# An antibody Fv against an RsaL-like HTH protein

The target, an RsaL-like HTH domain-containing protein from Rhodocyclales: MARKGRAKVCKAITDPQTYRQATGLNQSAFWAPLGVTQSGGSRYESTGRAIPTPVALLLVLRDQGIINDEILEEARRTVDASRG

The starting Fv: VH: QVQLVQSGAEVKKPGSSVKVSCKASGYTLDLSYINWVRQAPGQGLEWMGRVRPYYDNTDYAEKFKKRVTITADKSTSTAYMELSSLRSEDTAVYYCARTDGGSSGLDYWGQGTLVTVSS VL: EIVLTQSPDFQSVTPKEKVTITCSANSAVLLVYWYQQKPDQSPKLWVHGAGKLASGVPSRFSGSGSGTDFTLTINSLEAEDAATYYCHHFVGLTSTFGGGTKVEIK

This is the structural model for those sequences.
């Protein structure tokens, strides 16, 4: 369970556009699982808008492989049912 | 078109090490993990660990973490699994398998590499 | 640590009959994946975690379940379905396979 480096900066937060392009996903596919619209994701990828802490936490967990998009979609079903 | 091609079968003595390679082709490098799974003769599947070549980060099963080293070389699109201090119970087919960045499913598998440990 | 227990270990089933394979976790999990493995072959992803069939998998297969109990069903067994089936779970940084269920044609 060891990762290289300590106090590592998450590139999905510091340079989300480059990070996303490396995944091969378009903006909708990359951001929607995190509850972010395509236009919201586009603004995070351009300069000047900080990523909110809840989204940033999800980006870190997804980057670390602790969660993935399939797990996020399953959790979304519970969110939708809870808001009902 | 996605292919994972592994190095050939090996016969090893107890106490030695083995390093198996897994060359990936047919897709663009992304955040996918390369996983290592072994299967002893007549037995089930056992997950050993994984590497994400894009960031070169690794995760290991507790059972193996003191003996296994998983690495990747992005320039050749190749992952490696090295298992040290081999014992007869390490005789198995070793597979590499891809997890794509959007799921935990192992969607493409290598052909397997038989490692036989005998004295 | 998550343990996946498959049942039964082995089934011999006449053609066209229903096959049911269970996968039980020792604590609740969100998703399990299913793999088919034929002798001397690599495993193949068969059913995704949410029950979606992998590409090329016949519609006679289905996956269901939640919490601790998951099921793979073949509603009308065909000869080519004789294989060993494994369930699989990934939580956090670790992954676990069930022990497998061998299905044979009788």
């Amino acid at each position: 369970m060891a990762r290289k480096g300590r106090a590592k900066v998450c590139k999905a937060i510091t340079d989300p556009q480059t990070y996303r392009q490396a995944t091969g996903l378009n903006q909708s596919a990359f951001w929607a699982p995190l509850g972010v619209t395509q236009s919201g994701g586009s603004r995070y990828e351009s300069t000047g808008r900080a990523i909110p802490t809840p989204v940033a936490l999800l980006l870190v967990l997804r980057d670390q492989g602790i969660i993935n998009d399939e797990i996020l979609e399953e959790a979304r079903r519970t969110v939708d049912a809870s808001r009902g | 078109q996605v292919q994972l091609v592994q190095s050939g079968a090996e016969v090893k003595k107890p106490g030695s090490s083995v390093k198996v390679s897994c060359k990936a082709s047919g897709y663009t490098l992304d955040l996918s993990y390369i996983n290592w799974v072994r299967q002893a003769p007549g037995q089930g599947l056992e997950w050993m660990g994984r590497v994400r070549p894009y960031y070169d980060n690794t995760d290991y099963a507790e059972k193996f973490k003191k003996r296994v080293t998983i690495t990747a070389d992005k320039s050749t699109s190749t992952a490696y699994m090295e298992l040290s201090s081999l014992r007869s119970e390490d005789t198995a087919v070793y597979y590499c398998a891809r997890t794509d960045g959007g799921s935990s499913g192992l969607d493409y598998w290598g052909q397997g590499t038989l490692v036989t440990v005998s004295s | 640590e998550i343990v996946l227990t498959q049942s039964p270990d082995f089934q011999s089933v006449t053609p066209k009959e229903k096959v049911t394979i269970t996968c039980s976790a020792n604590s609740a999990v969100l998703l399990v994946y299913w793999y088919q493995q034929k002798p001397d072959q690599s495993p193949k992803l068969w059913v995704h975690g949410a029950g979606k069939l992998a590409s090329g998998v016949p519609s006679r297969f289905s996956g269901s379940g939640s919490g601790t109990d998951f099921t793979l069903t073949i509603n009308s067994l065909e000869a080519e379905d004789a294989a060993t089936y494994y369930c699989h779970h990934f939580v956090g940084l670790t992954s676990t396979f069930g022990g497998g269920t061998k299905v044979e044609i009788k």

The site combines target residues between K8 and L25 with a stretch from R62 to I71. Both segments mix helix and loop, and the second carries the acidic D63, D69 and E70. Binder residues are labelled heavy or light, and numbering runs sequentially along each chain instead of following an antibody scheme.

No affinity measurements stand behind what follows; structures and outcomes alike are predictions. Each mutant is built on the baseline, the best design so far, and compared with it.

## Light CDR1 and heavy CDR2

We begin with light L31H. The starting Fv cannot be placed reliably on the target, so the leucine has no assignable partners. Once the histidine is introduced, the Fv becomes a weaker binder in the prediction. Its placement is still uncertain, leaving no contacts to explain the loss, and the leucine stays.

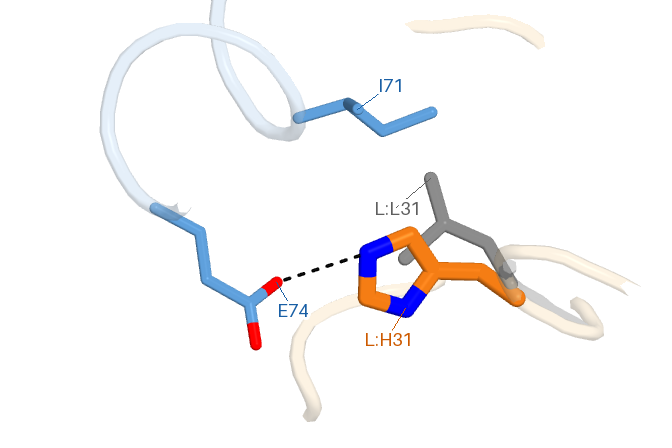
Light L31H near target I71 and E74, with the old binder overlaid on the new pose, the old side chain gray, the new one orange and target residues blue. In every panel, a dashed line is a polar contact in that particular model; some don't hold up in repeat predictions, and the text doesn't count them.

Heavy R52K exchanges one positive side chain for another in CDR2, where the arginine likewise has no defined contacts. The variant shows better predicted binding and becomes the baseline. The Fv now settles on the target, with heavy K52 forming a salt bridge to target D63 and a hydrogen bond to its backbone. Since the charge is unchanged, the likely difference is geometry: a compact amine may fit where a broad guanidinium group does not.

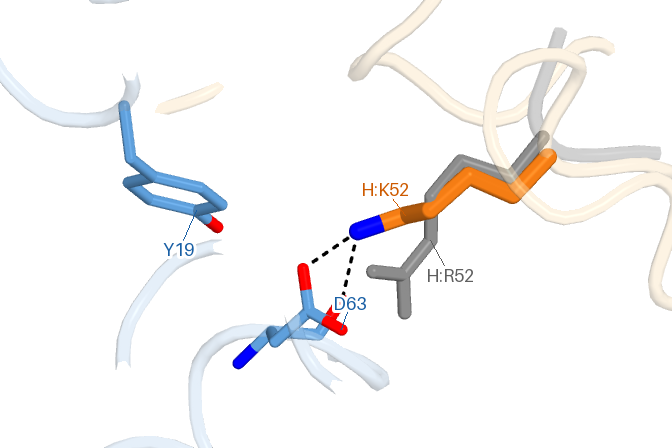
Heavy R52K beside target Y19 and D63, with the old binder overlaid on the new pose.

## Heavy CDR3 and the surrounding loops

The next mutant pairs heavy D30E with heavy G101V, at positions that have no steady hold on the target. According to the prediction, the pair makes the Fv no better or worse at holding it. Heavy V101 reaches target L25, while heavy E30 remains unengaged. Target R3 also gains a salt bridge with heavy D59 and contact with light L93. Extra contacts evidently need not add up to a gain, and the baseline stands.

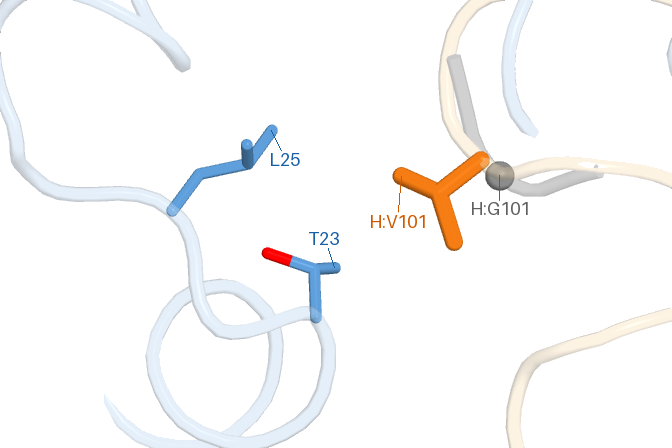
Heavy G101V with target T23 and L25.

Heavy T28N, heavy S103R and light L93R come together. Heavy T28 has no regular partner, heavy S103 rests against target E70, and light L93 lies on target I66. With these replacements, the Fv is expected to bind more weakly, and they are dropped. It loses its defined placement. A long arginine could crowd either CDR3, but we cannot tell which change is responsible.

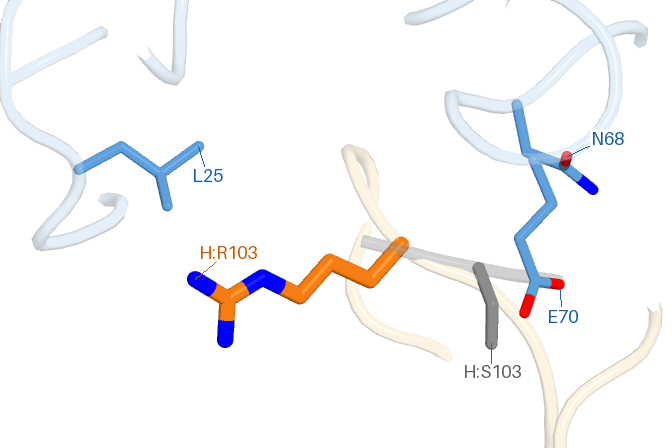
Heavy S103R among target L25, N68 and E70.

## The contacts around target D63 and N68

Heavy Y55H and S104Q alter separate parts of the interface. The tyrosine lies against target C10, K11 and D63, hydrogen-bonding to D63 and the K11 backbone, while the serine hydrogen-bonds to target N68. This variant shows poorer computed binding and is set aside. No dependable complex emerges. Histidine may be too short to bridge the tyrosine's partners, or glutamine too long for the serine's place.

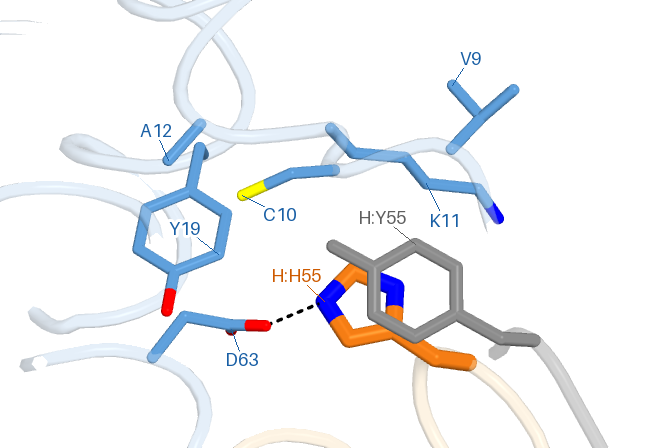
Heavy Y55H with target V9 to A12, Y19 and D63.

Another mutant combines heavy Y33M, heavy Y55E and light L30I. Besides the heavy Y55 network, this involves heavy Y33 against target Q64 and light L30 against target I71. The prediction makes it worse at holding the target, so the baseline remains. Its position is unresolved. Repulsion between the new glutamate and target D63 is plausible, though inseparable from the other changes.

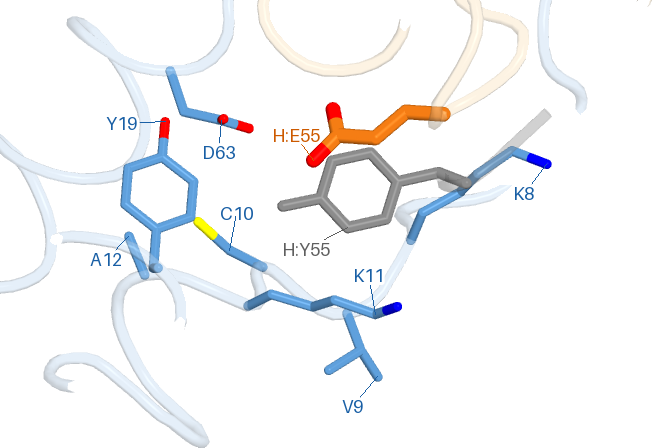
Heavy Y55E with target K8 to A12, Y19 and D63.

Heavy G102V adds a side chain where glycine only grazes target N68, D69 and E70. Once it is introduced, the modelled Fv is neither a tighter nor a weaker binder. The valine leans on target D69, and its main chain hydrogen-bonds to those of D69 and E70. The cost of fitting a branched residue into the loop may offset these contacts, and the replacement is not kept.

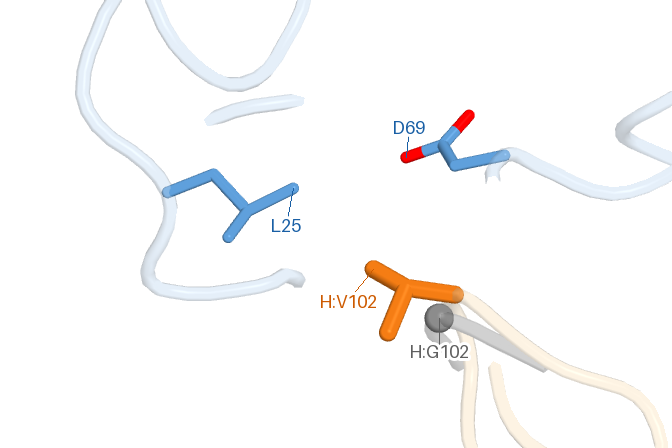
Heavy G102V beside target L25 and D69.

Heavy Y55M, on its own, replaces the tyrosine spanning target C10, K11 and D63. The variant shows poorer predicted binding and is discarded. The Fv no longer docks convincingly, and here the loss belongs to one position. Methionine is hydrophobic, but probably cannot stand in for a rigid ring tipped with a hydroxyl.

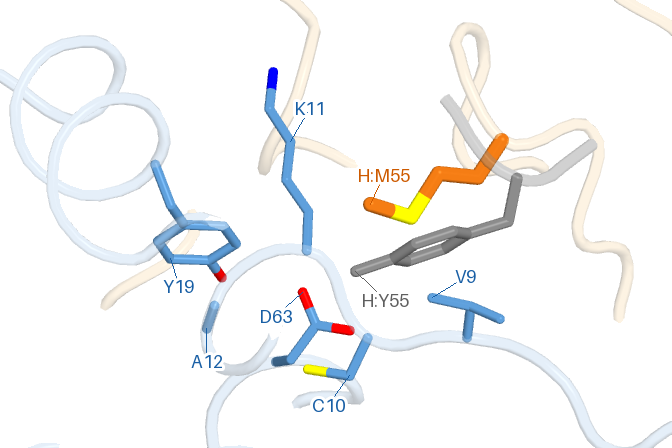
Heavy Y55M overlaid on the earlier pose, with target V9 to A12, Y19 and D63.

Heavy Y55F comes with heavy S104K and light Y33H. All the original residues make hydrogen bonds: heavy Y55 to target K11 and D63, heavy S104 to target N68, and light Y33 to target N68 and E70. According to the prediction, the combination loosens the Fv's hold, and it is not retained. There is no trustworthy pose to inspect. Losing the hydroxyl at heavy 55 may matter, but so may disturbing the partners of target N68.

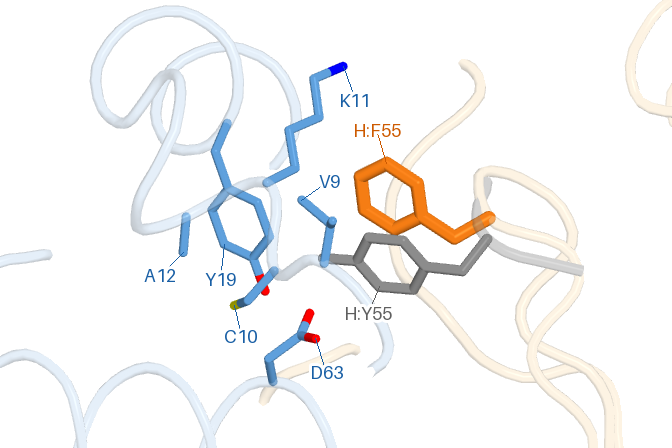
Heavy Y55F overlaid on the earlier pose, with target V9 to A12, Y19 and D63.

## Heavy CDR3 near target L25 and D69

Heavy G101V and G102T replace adjacent glycines, the first without a steady partner and the second brushing target N68 to E70. Together they yield a tighter predicted binder, which becomes the baseline and still carries heavy K52. Heavy T102 sits against target L25 and D69, pairing its backbone with that of D69, while heavy V101 makes no consistent contact. Heavy Y55 gains a backbone hydrogen bond to target K8 and gives up its packing against K11.

Valine at either position brought no gain earlier. The benefit may therefore come from threonine itself, or from stiffening the loop by removing both glycines.

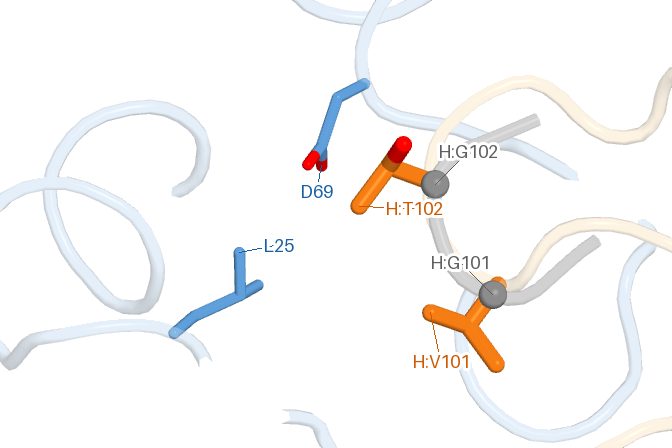
Heavy G101V and G102T with target L25 and D69.

Heavy T28N and S103R now return without the light-chain change. The threonine skims target A22, and the serine rests on target E70. The variant shows poorer modelled binding and is dropped. Heavy N28 still only skims A22, while heavy R103 leaves E70 for glancing contacts with target T23, L25 and N68. Other heavy residues gain packing along target R62 to Q64, but heavy Y55 loses its bond to K8. Despite the acidic residues nearby, the arginine finds no salt bridge and may simply be too large.

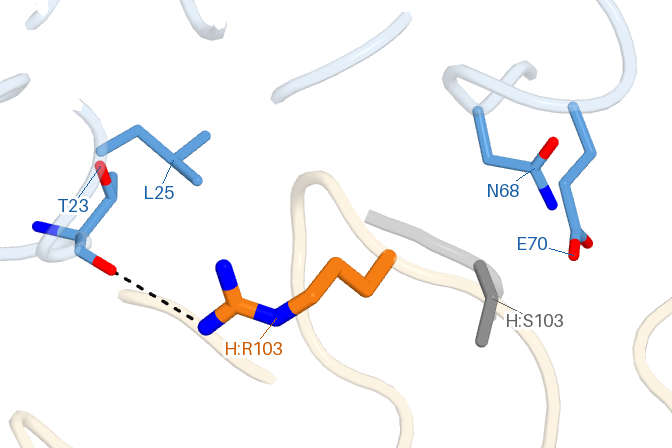
Heavy S103R among target T23, L25, N68 and E70.

## Heavy CDR2 and the partners of target N68 and E70

Next are heavy Y55W, heavy D56S and light L31K. The tyrosine engages target K8, C10, K11 and D63, the aspartate just reaches K8, and the leucine covers target E70 and I71. The prediction has this mutant holding the target less well, and the baseline stands.

Tryptophan keeps much of the packing and the bond to target D63 and adds contact with Q64, but lacks the bonds to K8 and K11. Light K31 retains target E70 and loses I71. Heavy Y54 picks up target V9, whereas heavy Y33 stops packing against Q64 and light Y33 loses its bond to N68. The cost seems to be spread over both chains.

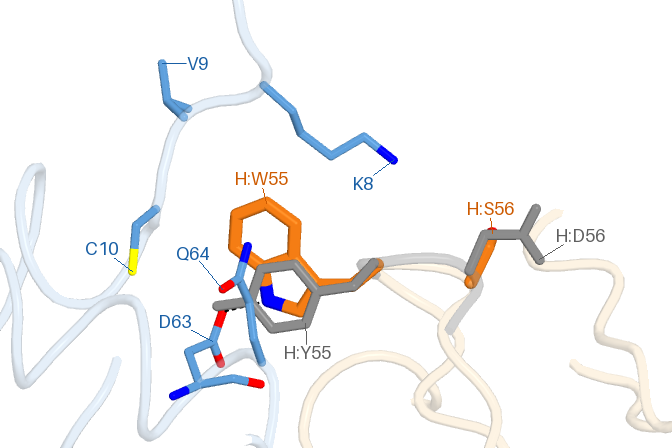
Heavy Y55W and D56S with target K8 to C10, D63 and Q64, the old binder overlaid on the new pose.

Heavy D30E, at a position still free of steady contacts, is paired with heavy S104G, which removes the hydroxyl bonded to target N68. Once both are introduced, the computed binding weakens, and neither is kept. Heavy E30 remains unengaged and the glycine hardly meets N68. Target E70 gains light H48 as a partner but loses its hydrogen bond from light Y33. Since heavy D30E appeared earlier in a neutral mutant, the missing serine is the likelier cause.

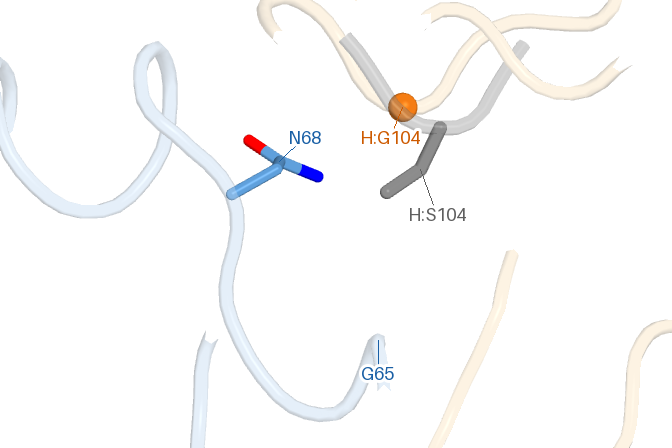
Heavy S104G beside target G65 and N68.

Heavy Y55R and light Y33W replace the tyrosine bonded to target K8, K11 and D63 and the one bonded to target N68 and E70. This variant shows far poorer predicted binding and is rejected. The Fv has no settled position, plausibly because hydrogen bonding is disturbed in two regions at once.

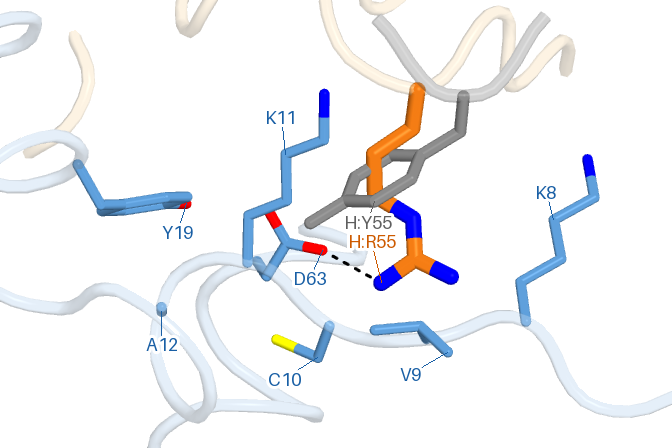
Heavy Y55R with target K8 to A12, Y19 and D63.

Heavy Y55S alone keeps a hydroxyl but removes the ring lying against target K8, C10 and D63. According to the prediction, it makes the Fv worse at holding the target, so tyrosine stays. Only a faint contact with target K8 survives at this position. The ring apparently supplies both packing surface and the reach that the hydroxyl needs.

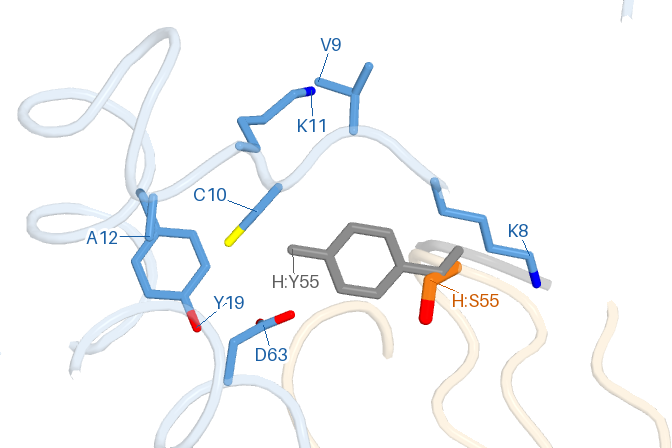
Heavy Y55S with target K8 to A12, Y19 and D63.

## Heavy CDR1 and the CDR3 loops

Heavy L31F and Y33F are combined with light L93R. Heavy L31 lies against target Y19 and A22, heavy Y33 rests on target Q64 and bonds to its backbone, and light L93 contacts target I66. With these replacements, the Fv becomes a far tighter predicted binder and the new baseline.

Heavy F31 keeps the leucine's partners and adds target K11. Heavy F33 gives up the hydrogen bond but covers target Q64 and G65. Light R93 retains target I66 while lying along Q64 and hydrogen-bonding to it, and heavy T28 closes onto target A22. Broader packing probably helps, though no replacement can be credited alone. Light L93R also belonged to an earlier losing mutant, a reminder that a combination says little about each member.

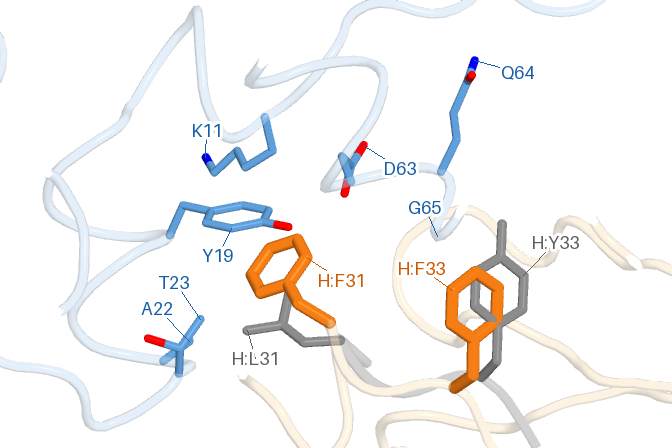
Heavy L31F and Y33F with target K11, Y19, A22, T23 and D63 to G65.

Heavy T28N and T102V replace the threonine against target A22 and the one against target L25 and D69. The variant shows far poorer computed binding and is not adopted. Heavy V102 keeps the local contacts and adds target R62, but heavy N28 scarcely reaches A22 and the whole Fv shifts. Heavy Y55 comes off target C10, light A50 loses its backbone bond to target E70, and light R93 stops packing against target Q64. Every mutant containing heavy T28N fares worse, which makes it suspect, but it is never tested alone, and the lost hydroxyl at heavy 102 could also matter.

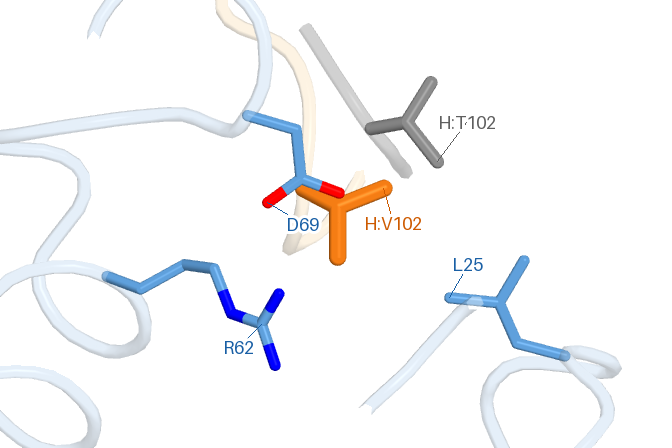
Heavy T102V with target L25, R62 and D69.

## The interface as a whole

The best design carries heavy L31F, Y33F, R52K, G101V and G102T, plus light L93R. It is predicted to bind far better than the starting Fv, with moderate confidence in the modelled interface.

Its sequence: VH: QVQLVQSGAEVKKPGSSVKVSCKASGYTLDFSFINWVRQAPGQGLEWMGRVKPYYDNTDYAEKFKKRVTITADKSTSTAYMELSSLRSEDTAVYYCARTDVTSSGLDYWGQGTLVTVSS VL: EIVLTQSPDFQSVTPKEKVTITCSANSAVLLVYWYQQKPDQSPKLWVHGAGKLASGVPSRFSGSGSGTDFTLTINSLEAEDAATYYCHHFVGRTSTFGGGTKVEIK

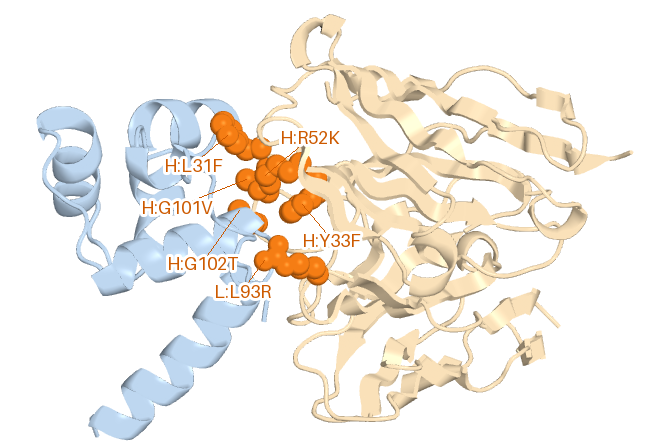
The final complex, with the target pale blue, the binder pale orange and side chains that differ from the start shown as orange spheres.

Around target D63, the predictions favor lysine at heavy 52 for the salt bridge and tyrosine at heavy 55 to link D63 with C10 and K11. These choices have the clearest support, since single replacements test them. Beside them, the favored combination puts phenylalanines at heavy 31 and 33, over target Y19 and Q64 respectively, and arginine at light 93 across target Q64 and I66. Heavy R50 bonds to the backbone of target Q64.

In heavy CDR3, the preference is for compact branched residues, V101 and T102, against target T23, L25 and D69, followed by small serines at 103 and 104 facing target E70 and N68. Light L30 and L31 give target I71 hydrophobic cover. Target E70 takes its hydrogen bonds from neutral partners, namely light Y33, which also bonds to target N68, and the backbone of light G49 and A50.

The predictions argue against replacing heavy Y55, since every mutant that does so loses ground. Less directly, because the changes come in combinations, they disfavor asparagine at heavy 28, arginine at heavy 103, and removal of heavy S104 or light Y33. On this surface, extra bulk or positive charge appears useful only where the existing hydrogen-bond network largely survives.